User: The target is the N-acetyltransferase GCN5 from Salinisphaera hydrothermalis: MPGDQTVSITRVPAAERALIHDLYPTYIEAMSAFVSVPTTADGALRFDPAWQEPHHHPYAIRCGQHLAGFALLRPAAADTGIHDMGQFFVRPEYRRAGVGERAARLCLAAHPGHWQIRVLLNNQPALSFWEHVIAAATGGTYTATQEFDEDLRMQFFRFAC
The starting binder is an antibody Fv: VH: DVHLQESGPGLVKPSQSLSLTCYVTGYPISRIFVSTWIRQFPGNKLEWMGYILLSGSSNYNPSLKNRISITRDTSKNQFFLKLNSVTAEDTASYYCAAELDSYKNAIEYWGQGTTLTVSS VL: QIVLTQSPAIMSASPGEKVTLTCSASSTVKRNNLYWYQQKPGSSPKLWIYSASNRASGVPARFSGSGSGTSYSLTISSLEAEDGASYFCHQFRNKIKTFGGGTKLEIK

Co-folded model of the target and the binder:
Amino acid sequence: MPGDQTVSITRVPAAERALIHDLYPTYIEAMSAFVSVPTTADGALRFDPAWQEPHHHPYAIRCGQHLAGFALLRPAAADTGIHDMGQFFVRPEYRRAGVGERAARLCLAAHPGHWQIRVLLNNQPALSFWEHVIAAATGGTYTATQEFDEDLRMQFFRFAC
Amino acid sequence: DVHLQESGPGLVKPSQSLSLTCYVTGYPISRIFVSTWIRQFPGNKLEWMGYILLSGSSNYNPSLKNRISITRDTSKNQFFLKLNSVTAEDTASYYCAAELDSYKNAIEYWGQGTTLTVSS
Amino acid sequence: QIVLTQSPAIMSASPGEKVTLTCSASSTVKRNNLYWYQQKPGSSPKLWIYSASNRASGVPARFSGSGSGTSYSLTISSLEAEDGASYFCHQFRNKIKTFGGGTKLEIK
Repeated sequence: MPGDQTVSITRVPAAERALIHDLYPTYIEAMSAFVSVPTTADGALRFDPAWQEPHHHPYAIRCGQHLAGFALLRPAAADTGIHDMGQFFVRPEYRRAGVGERAARLCLAAHPGHWQIRVLLNNQPALSFWEHVIAAATGGTYTATQEFDEDLRMQFFRFAC
Repeated sequence: DVHLQESGPGLVKPSQSLSLTCYVTGYPISRIFVSTWIRQFPGNKLEWMGYILLSGSSNYNPSLKNRISITRDTSKNQFFLKLNSVTAEDTASYYCAAELDSYKNAIEYWGQGTTLTVSS
Repeated sequence: QIVLTQSPAIMSASPGEKVTLTCSASSTVKRNNLYWYQQKPGSSPKLWIYSASNRASGVPARFSGSGSGTSYSLTISSLEAEDGASYFCHQFRNKIKTFGGGTKLEIK
């Protein structure tokens, strides 16, 4: 069903969080090229703040009716009103035909205001992807700075849309 | 290849400020992710003093807070250490150093070091 | 702030011996941010091991790093005369960098 289906985002209620938890092994495999991550059986519980904390927005990304990935939006910091993309993942079989870009644009459109997106500096594909999405969404009006997020070397994109 | 070289006064009196310059050649400091100062005391102990990032943000060893400042001048390809209110305990060899890329995440490139003595 | 403890401060060994240097942390350190440096008299420290177990460029195969959590080791499988130096462990966590006190390895 590649490429010709409508891309959508839908909020995942707490009762259905297994939908996202079941994608954790695939997400970790993708991330392990860039950062050391826990591979324990309980690793998916790291996503549970998305259903426990205020102003978190857990979305399923679908291509047609098929689960294509997830976006676990969160606040950048308490009481700032700044949105953070959190974890954004598109399954390998759906990385063509602009599924990721369409899903990202839907997230930005659903949450207007000030944004922060953090990308590992060694993750060149993600850097290129987010720069493209953000440039298109803002008409090129954004900042990109390189900072530590704890011990991680990150590019911080900051913008409004 | 990046080369770093420290320069400073050699001798400073107690209660004064020390100022050191790191001269960087062969690589633009606008591409150095972490620019760092480290000192080595008599007796061989190493102490990380602080760093300045590409963004211009600095972070310091908590033991040196309120006494230390690290700044840079990208047009001169230099970065700087200022340490206020020095005592004899600040006598050490001072190194500037750099972390260039993200895969090692290490303090890989070091200057030769310069000795600073705090004495009356 | 994480304290790194290296014991003993001075160690002597003969060429051909297997030598293990230890680094103990006051709390958990990430393997990816655990390093070893070699320093000879009159010279700057040199990166020797990064990410706990990866040799830096030009480091002989007889050197290996290991460990996790709070306990790390640098092992020289068969000591050579040129290995006499001070060895420091180093870590980075929560934007703070610390060094161990070092072990001076003397060749008999």
Where do the two meet?

Expert: Around a target strand running from T145 to F148, together with strand residue R153 and loop residues L121 and D151. VH F33, V34, Y51 and L53 and VL F92 gather around F148, while VH E99 forms a salt bridge with R153. Binder residues carry VH or VL and are numbered sequentially along each chain; unlabelled residues are the target's. All structures and binding outcomes here are computed predictions, not assay measurements. Each mutant is compared with the baseline, the best design so far.

User: Is predicted binding preserved in the VL R31Y mutant?

Expert: Preserved and improved. This CDR-L1 arginine has no stable contact, whereas tyrosine lies against V35, D151 and L152, probably helping by covering nonpolar surface. The partners of D151 also change: it loses its salt bridge to VL K30 and gains one to VL R93, while VL N33 now hydrogen-bonds to its backbone. This mutant becomes the baseline.

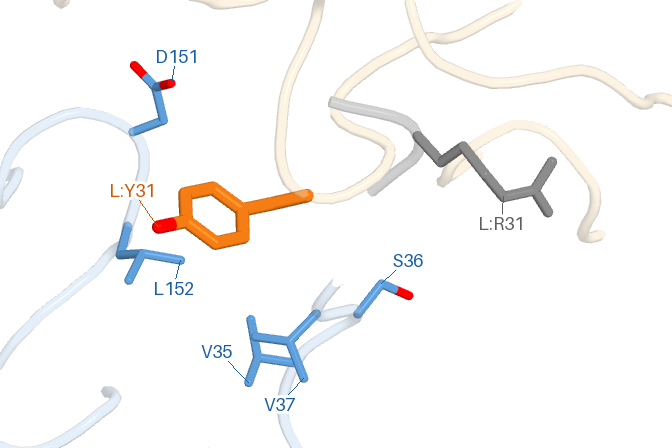
VL R31Y near V35, D151 and L152, with the old binder laid onto the new pose, the old side chain gray, the new one orange and target residues blue. Throughout, dashed lines are the polar contacts of just the one model drawn; the text goes by what most predictions agree on, which may be fewer bonds.

User: After VL K95R, is the binder predicted to attach better?

Expert: No, about as before. The lysine in CDR-L3 only grazes F148, E150 and D151. Arginine hydrogen-bonds to the F148 backbone, but VH N105 loses its hold on R153 as neighbouring CDR-H3 residues bond there instead. These exchanges may cancel out. The baseline stays.

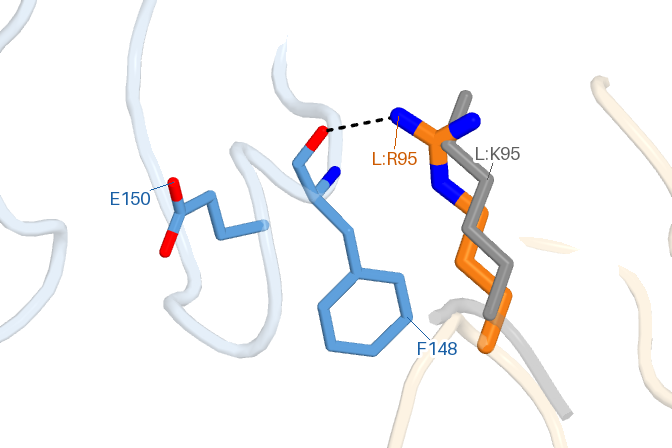
VL K95R with F148 and E150.

User: What is the predicted verdict on VH L53S: a help, a hindrance or neither?

Expert: A hindrance. The leucine in CDR-H2 rests against F148, and a small, polar serine probably cannot replace that hydrophobic cover. The mutant's pose is too uncertain to read contacts from, so this explanation is tentative. Leucine is kept.

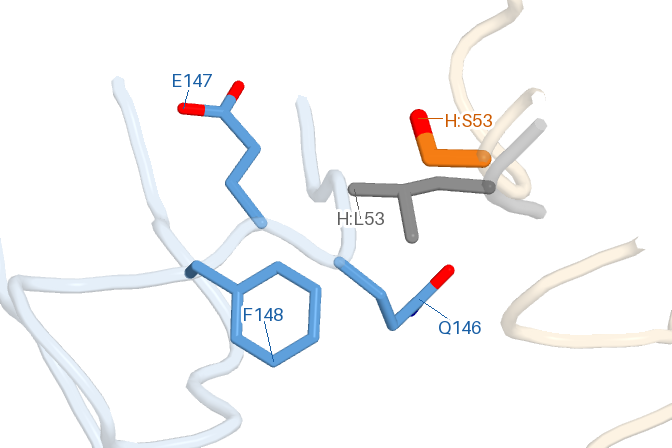
VH L53S with Q146, E147 and F148.

User: Does VH L54Q leave the target bound more firmly in the prediction?

Expert: Yes, more firmly. Leucine at this CDR-H2 position simply touches Q146. Glutamine keeps that contact and adds a hydrogen bond to the Q146 backbone, so an amide seems well suited to this stretch of strand. VH L53 and S55 also settle against E147, and VL Y35 gains a hydrogen bond to R153. The replacement joins the baseline.

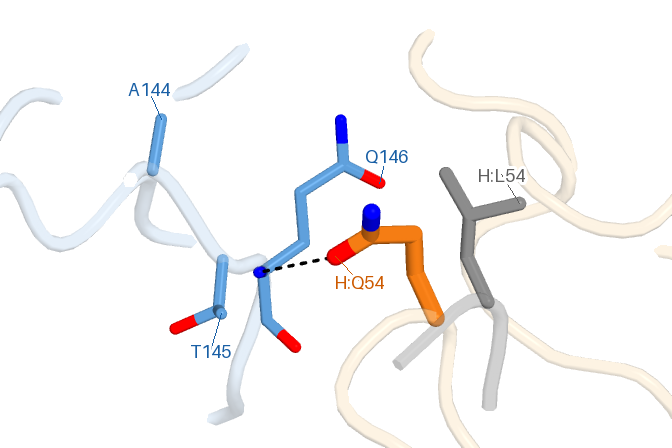
VH L54Q beside A144, T145 and Q146.

User: Does predicted binding hold up with VL F92W?

Expert: No, it is greatly reduced. Both rings contact F148 and D151 from CDR-L3, but with tryptophan, VL N33 loses its hydrogen bonds to R153 and the D151 backbone, and VL Y35 loses its bond to R153. The larger ring plausibly crowds this polar network apart. Phenylalanine stays.

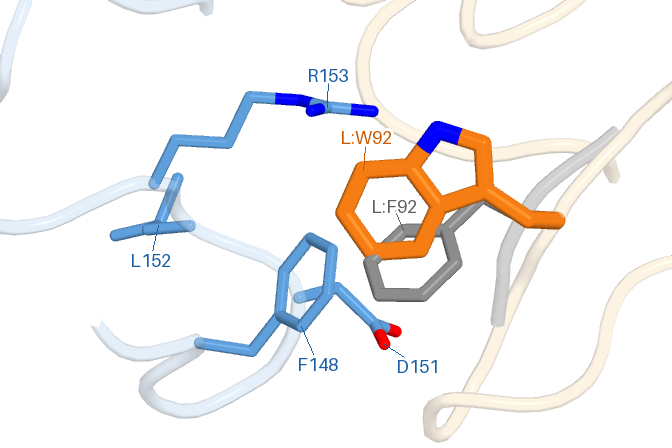
VL F92W among F148, D151, L152 and R153.

User: Is the binder expected to attach better with VL K97F?

Expert: Yes, the prediction has it attaching better. The CDR-L3 lysine holds a positive charge close to the equally positive R153. Phenylalanine removes that charge and leans on F148. Relief of repulsion and the added aromatic contact could both contribute, and this mutant cannot separate them. It is the new baseline.

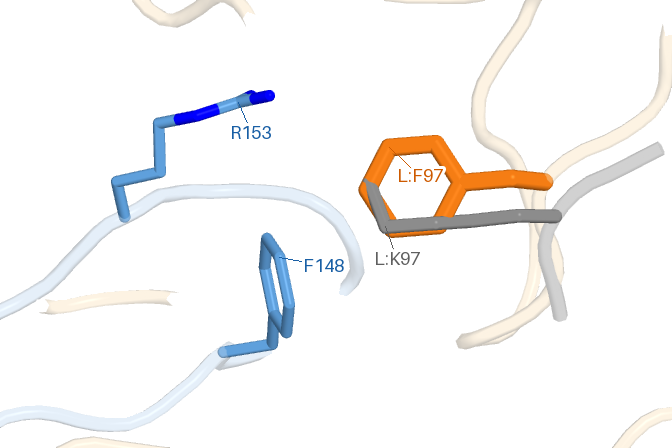
VL K97F with F148 and R153.

User: Does VL F92L help or hinder predicted binding?

Expert: Neither, really. Leucine touches F148 and D151 as phenylalanine does. VL K95 picks up contacts with those residues too, and VH N105 meets N122, without a net gain. Taken with the tryptophan result, this suggests the position suits a moderately sized hydrophobic group that need not be aromatic. The baseline is unchanged.

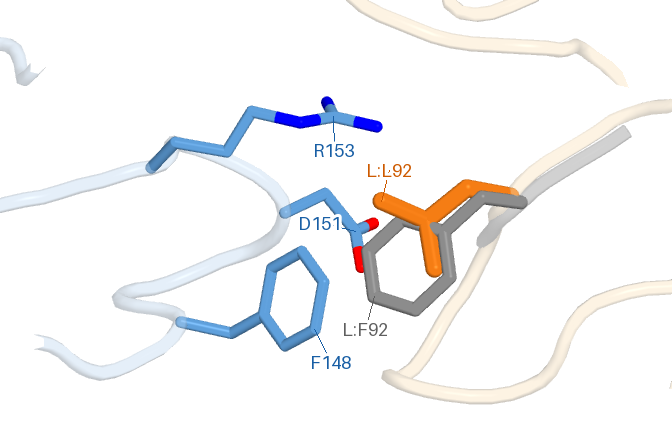
VL F92L with F148, D151 and R153.

User: Is the target predicted to be held more firmly with VL K30R?

Expert: No, just as firmly. In the baseline this CDR-L1 lysine only brushes D151, while arginine forms a salt bridge with it. Since D151 already pairs with VL R93, another positive partner may add little. Lysine remains.

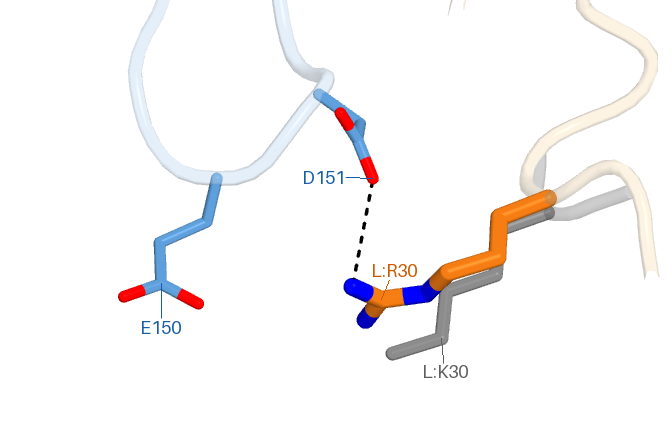
VL K30R near E150 and D151.

User: Is binding preserved in the prediction for VH D101N?

Expert: Yes, essentially preserved. Aspartate and asparagine have similar shapes, and both sit against L121 from CDR-H3. The negative charge therefore appears unimportant for this contact. The replacement is not carried forward.

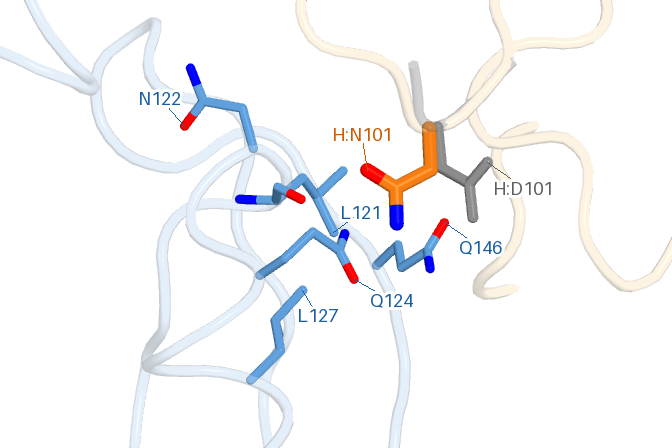
VH D101N near L121, N122 and Q146.

User: Does the modelled binder attach better after VH S102N?

Expert: No, much as before. This CDR-H3 serine makes no lasting contact, and asparagine only skims N122. The neighbouring VH D101 gains a hydrogen bond to Q146, but position 102 itself seems too peripheral to matter much. The baseline stands.

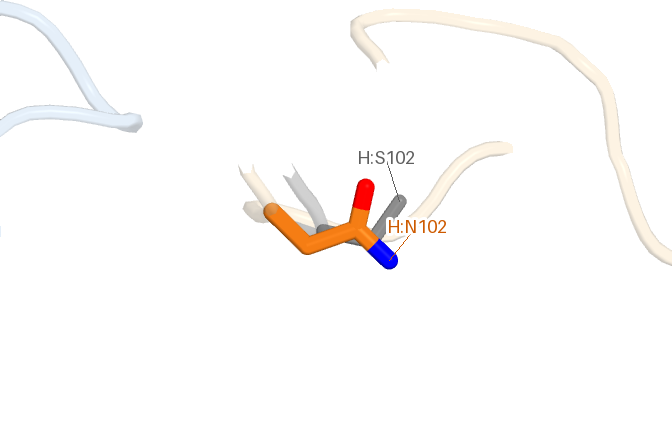
VH S102N, with no target residue close enough to be drawn.

User: What is the computed verdict on VH E99P?

Expert: A large hindrance. The glutamate in CDR-H3 lies along R153 and forms a salt bridge with it, whereas proline is uncharged and hardly reaches it. VH N105 also loses its backbone hydrogen bond to R153, VH D101 leaves L121 and VL N32 leaves S36. New contacts from VH S55 to T145 and Q146 do not compensate. Both the missing charge and proline's constraint on the loop could be responsible. Glutamate is retained.

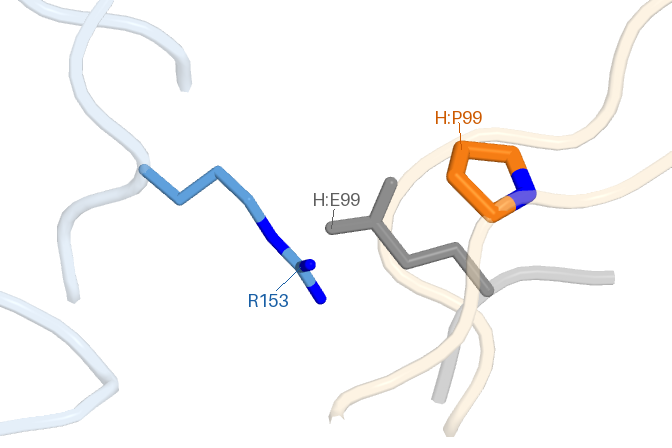
VH E99P with R153.

User: Does VH N105W give a firmer predicted hold on the target?

Expert: No, an equally firm one. This CDR-H3 asparagine touches R153 and hydrogen-bonds to it through its own backbone. Tryptophan keeps both interactions and also reaches L120, N122 and L152, but VH E99 loses its close packing with R153, which may offset the extra surface covered. The baseline keeps asparagine.

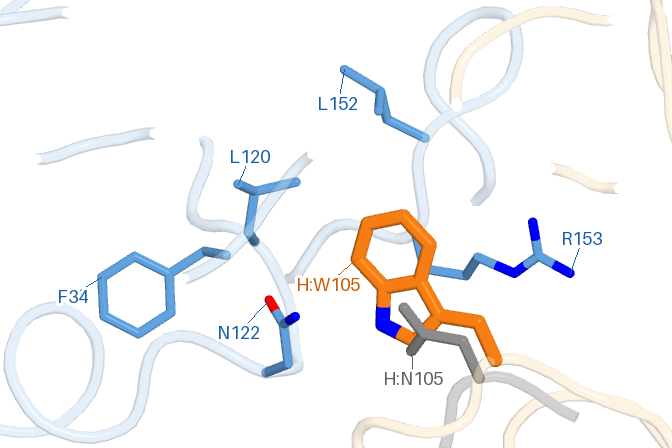
VH N105W among L120, N122, L152 and R153.

User: Does the VH F33W mutant preserve predicted binding?

Expert: No, it falls sharply. Phenylalanine in CDR-H1 sits at the centre of the site, against L121, Q146, E147, F148 and R153. Tryptophan touches the same residues, and only the contact of VH D101 with L121 disappears. The contacts do not explain so large a drop, though a bigger ring may fit this enclosed spot poorly. The replacement is dropped.

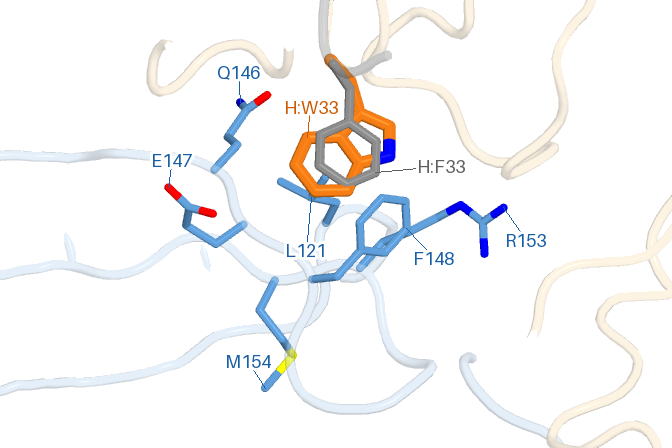
VH F33W among L121, Q146, E147, F148 and R153.

User: With VH N105R, is attachment predicted to improve?

Expert: No, it is about the same. Arginine keeps asparagine's contact and backbone hydrogen bond with R153, and adds a bond to the backbone of target F34, while VH D101 loses L121. Asparagine, tryptophan and arginine all fare alike, perhaps because the shared bond comes from the main chain. The baseline stays as it is.

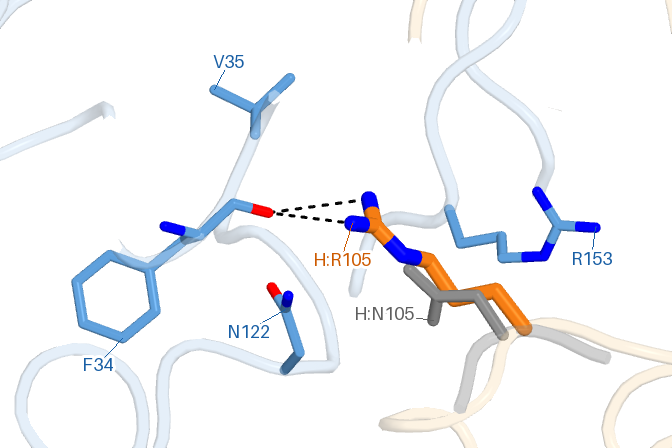
VH N105R with target F34, V35, N122 and R153.

User: Is VL Y35E a predicted help, a hindrance or neither?

Expert: Neither. The CDR-L1 tyrosine hydrogen-bonds to R153. Glutamate offers an opposite charge but makes no stable target contact, probably because it is too short. Elsewhere, VH S55 gains a bond to the Q146 backbone. Tyrosine stays in the baseline.

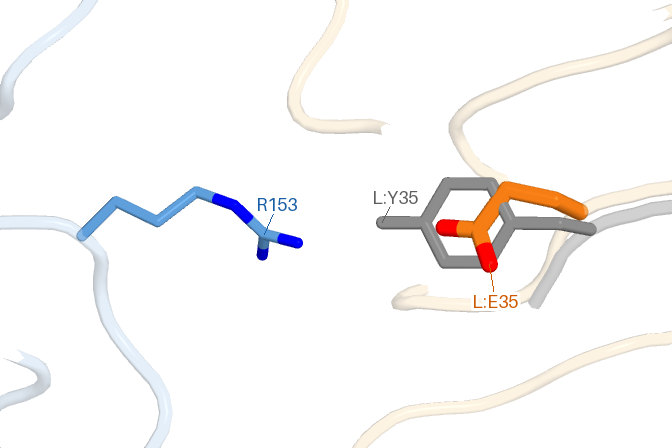
VL Y35E with R153.

User: Is the target bound more firmly in the VL Y35N prediction?

Expert: No, just as firmly. Asparagine also gives up the hydrogen bond to R153 and finds no other partner on the target. As both replacements are tolerated, that bond seems dispensable, perhaps because R153 has other partners. The baseline is again unchanged.

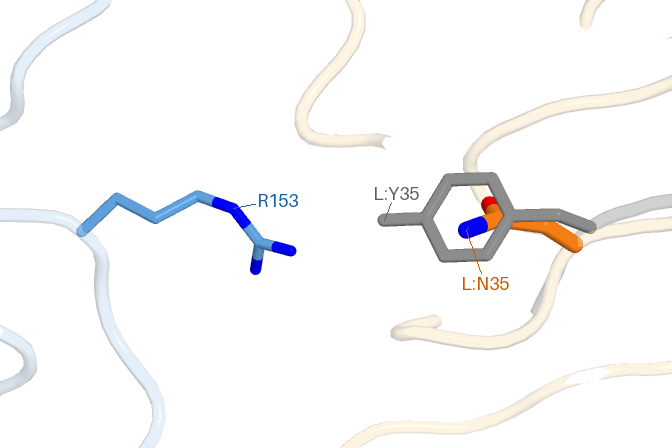
VL Y35N with R153.

User: Which design is best overall?

Expert: The one carrying VL R31Y + VH L54Q + VL K97F. It is predicted to bind far better than the starting design, and its modelled interface is confident.
Its sequence is: VH: DVHLQESGPGLVKPSQSLSLTCYVTGYPISRIFVSTWIRQFPGNKLEWMGYILQSGSSNYNPSLKNRISITRDTSKNQFFLKLNSVTAEDTASYYCAAELDSYKNAIEYWGQGTTLTVSS VL: QIVLTQSPAIMSASPGEKVTLTCSASSTVKYNNLYWYQQKPGSSPKLWIYSASNRASGVPARFSGSGSGTSYSLTISSLEAEDGASYFCHQFRNKIFTFGGGTKLEIK

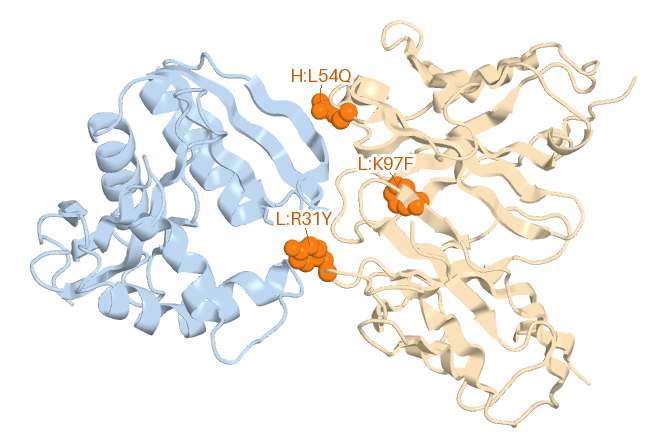
The whole final complex, with the target pale blue, the binder pale orange and side chains that differ from the start as orange spheres.

User: What does this target want from a binder?

Expert: The predictions favor a close-fitting hydrophobic cluster around F148: phenylalanine at VH 33 and VL 97, leucine at VH 53, and phenylalanine or leucine at VL 92. VH V34 and Y51 complete the cluster but are untested. Beside it, they favor tyrosine at VL 31 to cover V35 and L152, and glutamine at VH 54 to hydrogen-bond with the Q146 backbone. For the charged residues, the best design pairs VH E99 with R153 and VL R93 with D151, although VL R93 is also untested.

The predictions argue against tryptophan at VH 33 or VL 92, serine at VH 53, proline at VH 99, and lysine at VL 97, close to R153. VH 101, 102 and 105 and VL 30, 35 and 95 tolerate the replacements tried without a predicted gain, even where a new hydrogen bond or salt bridge appears.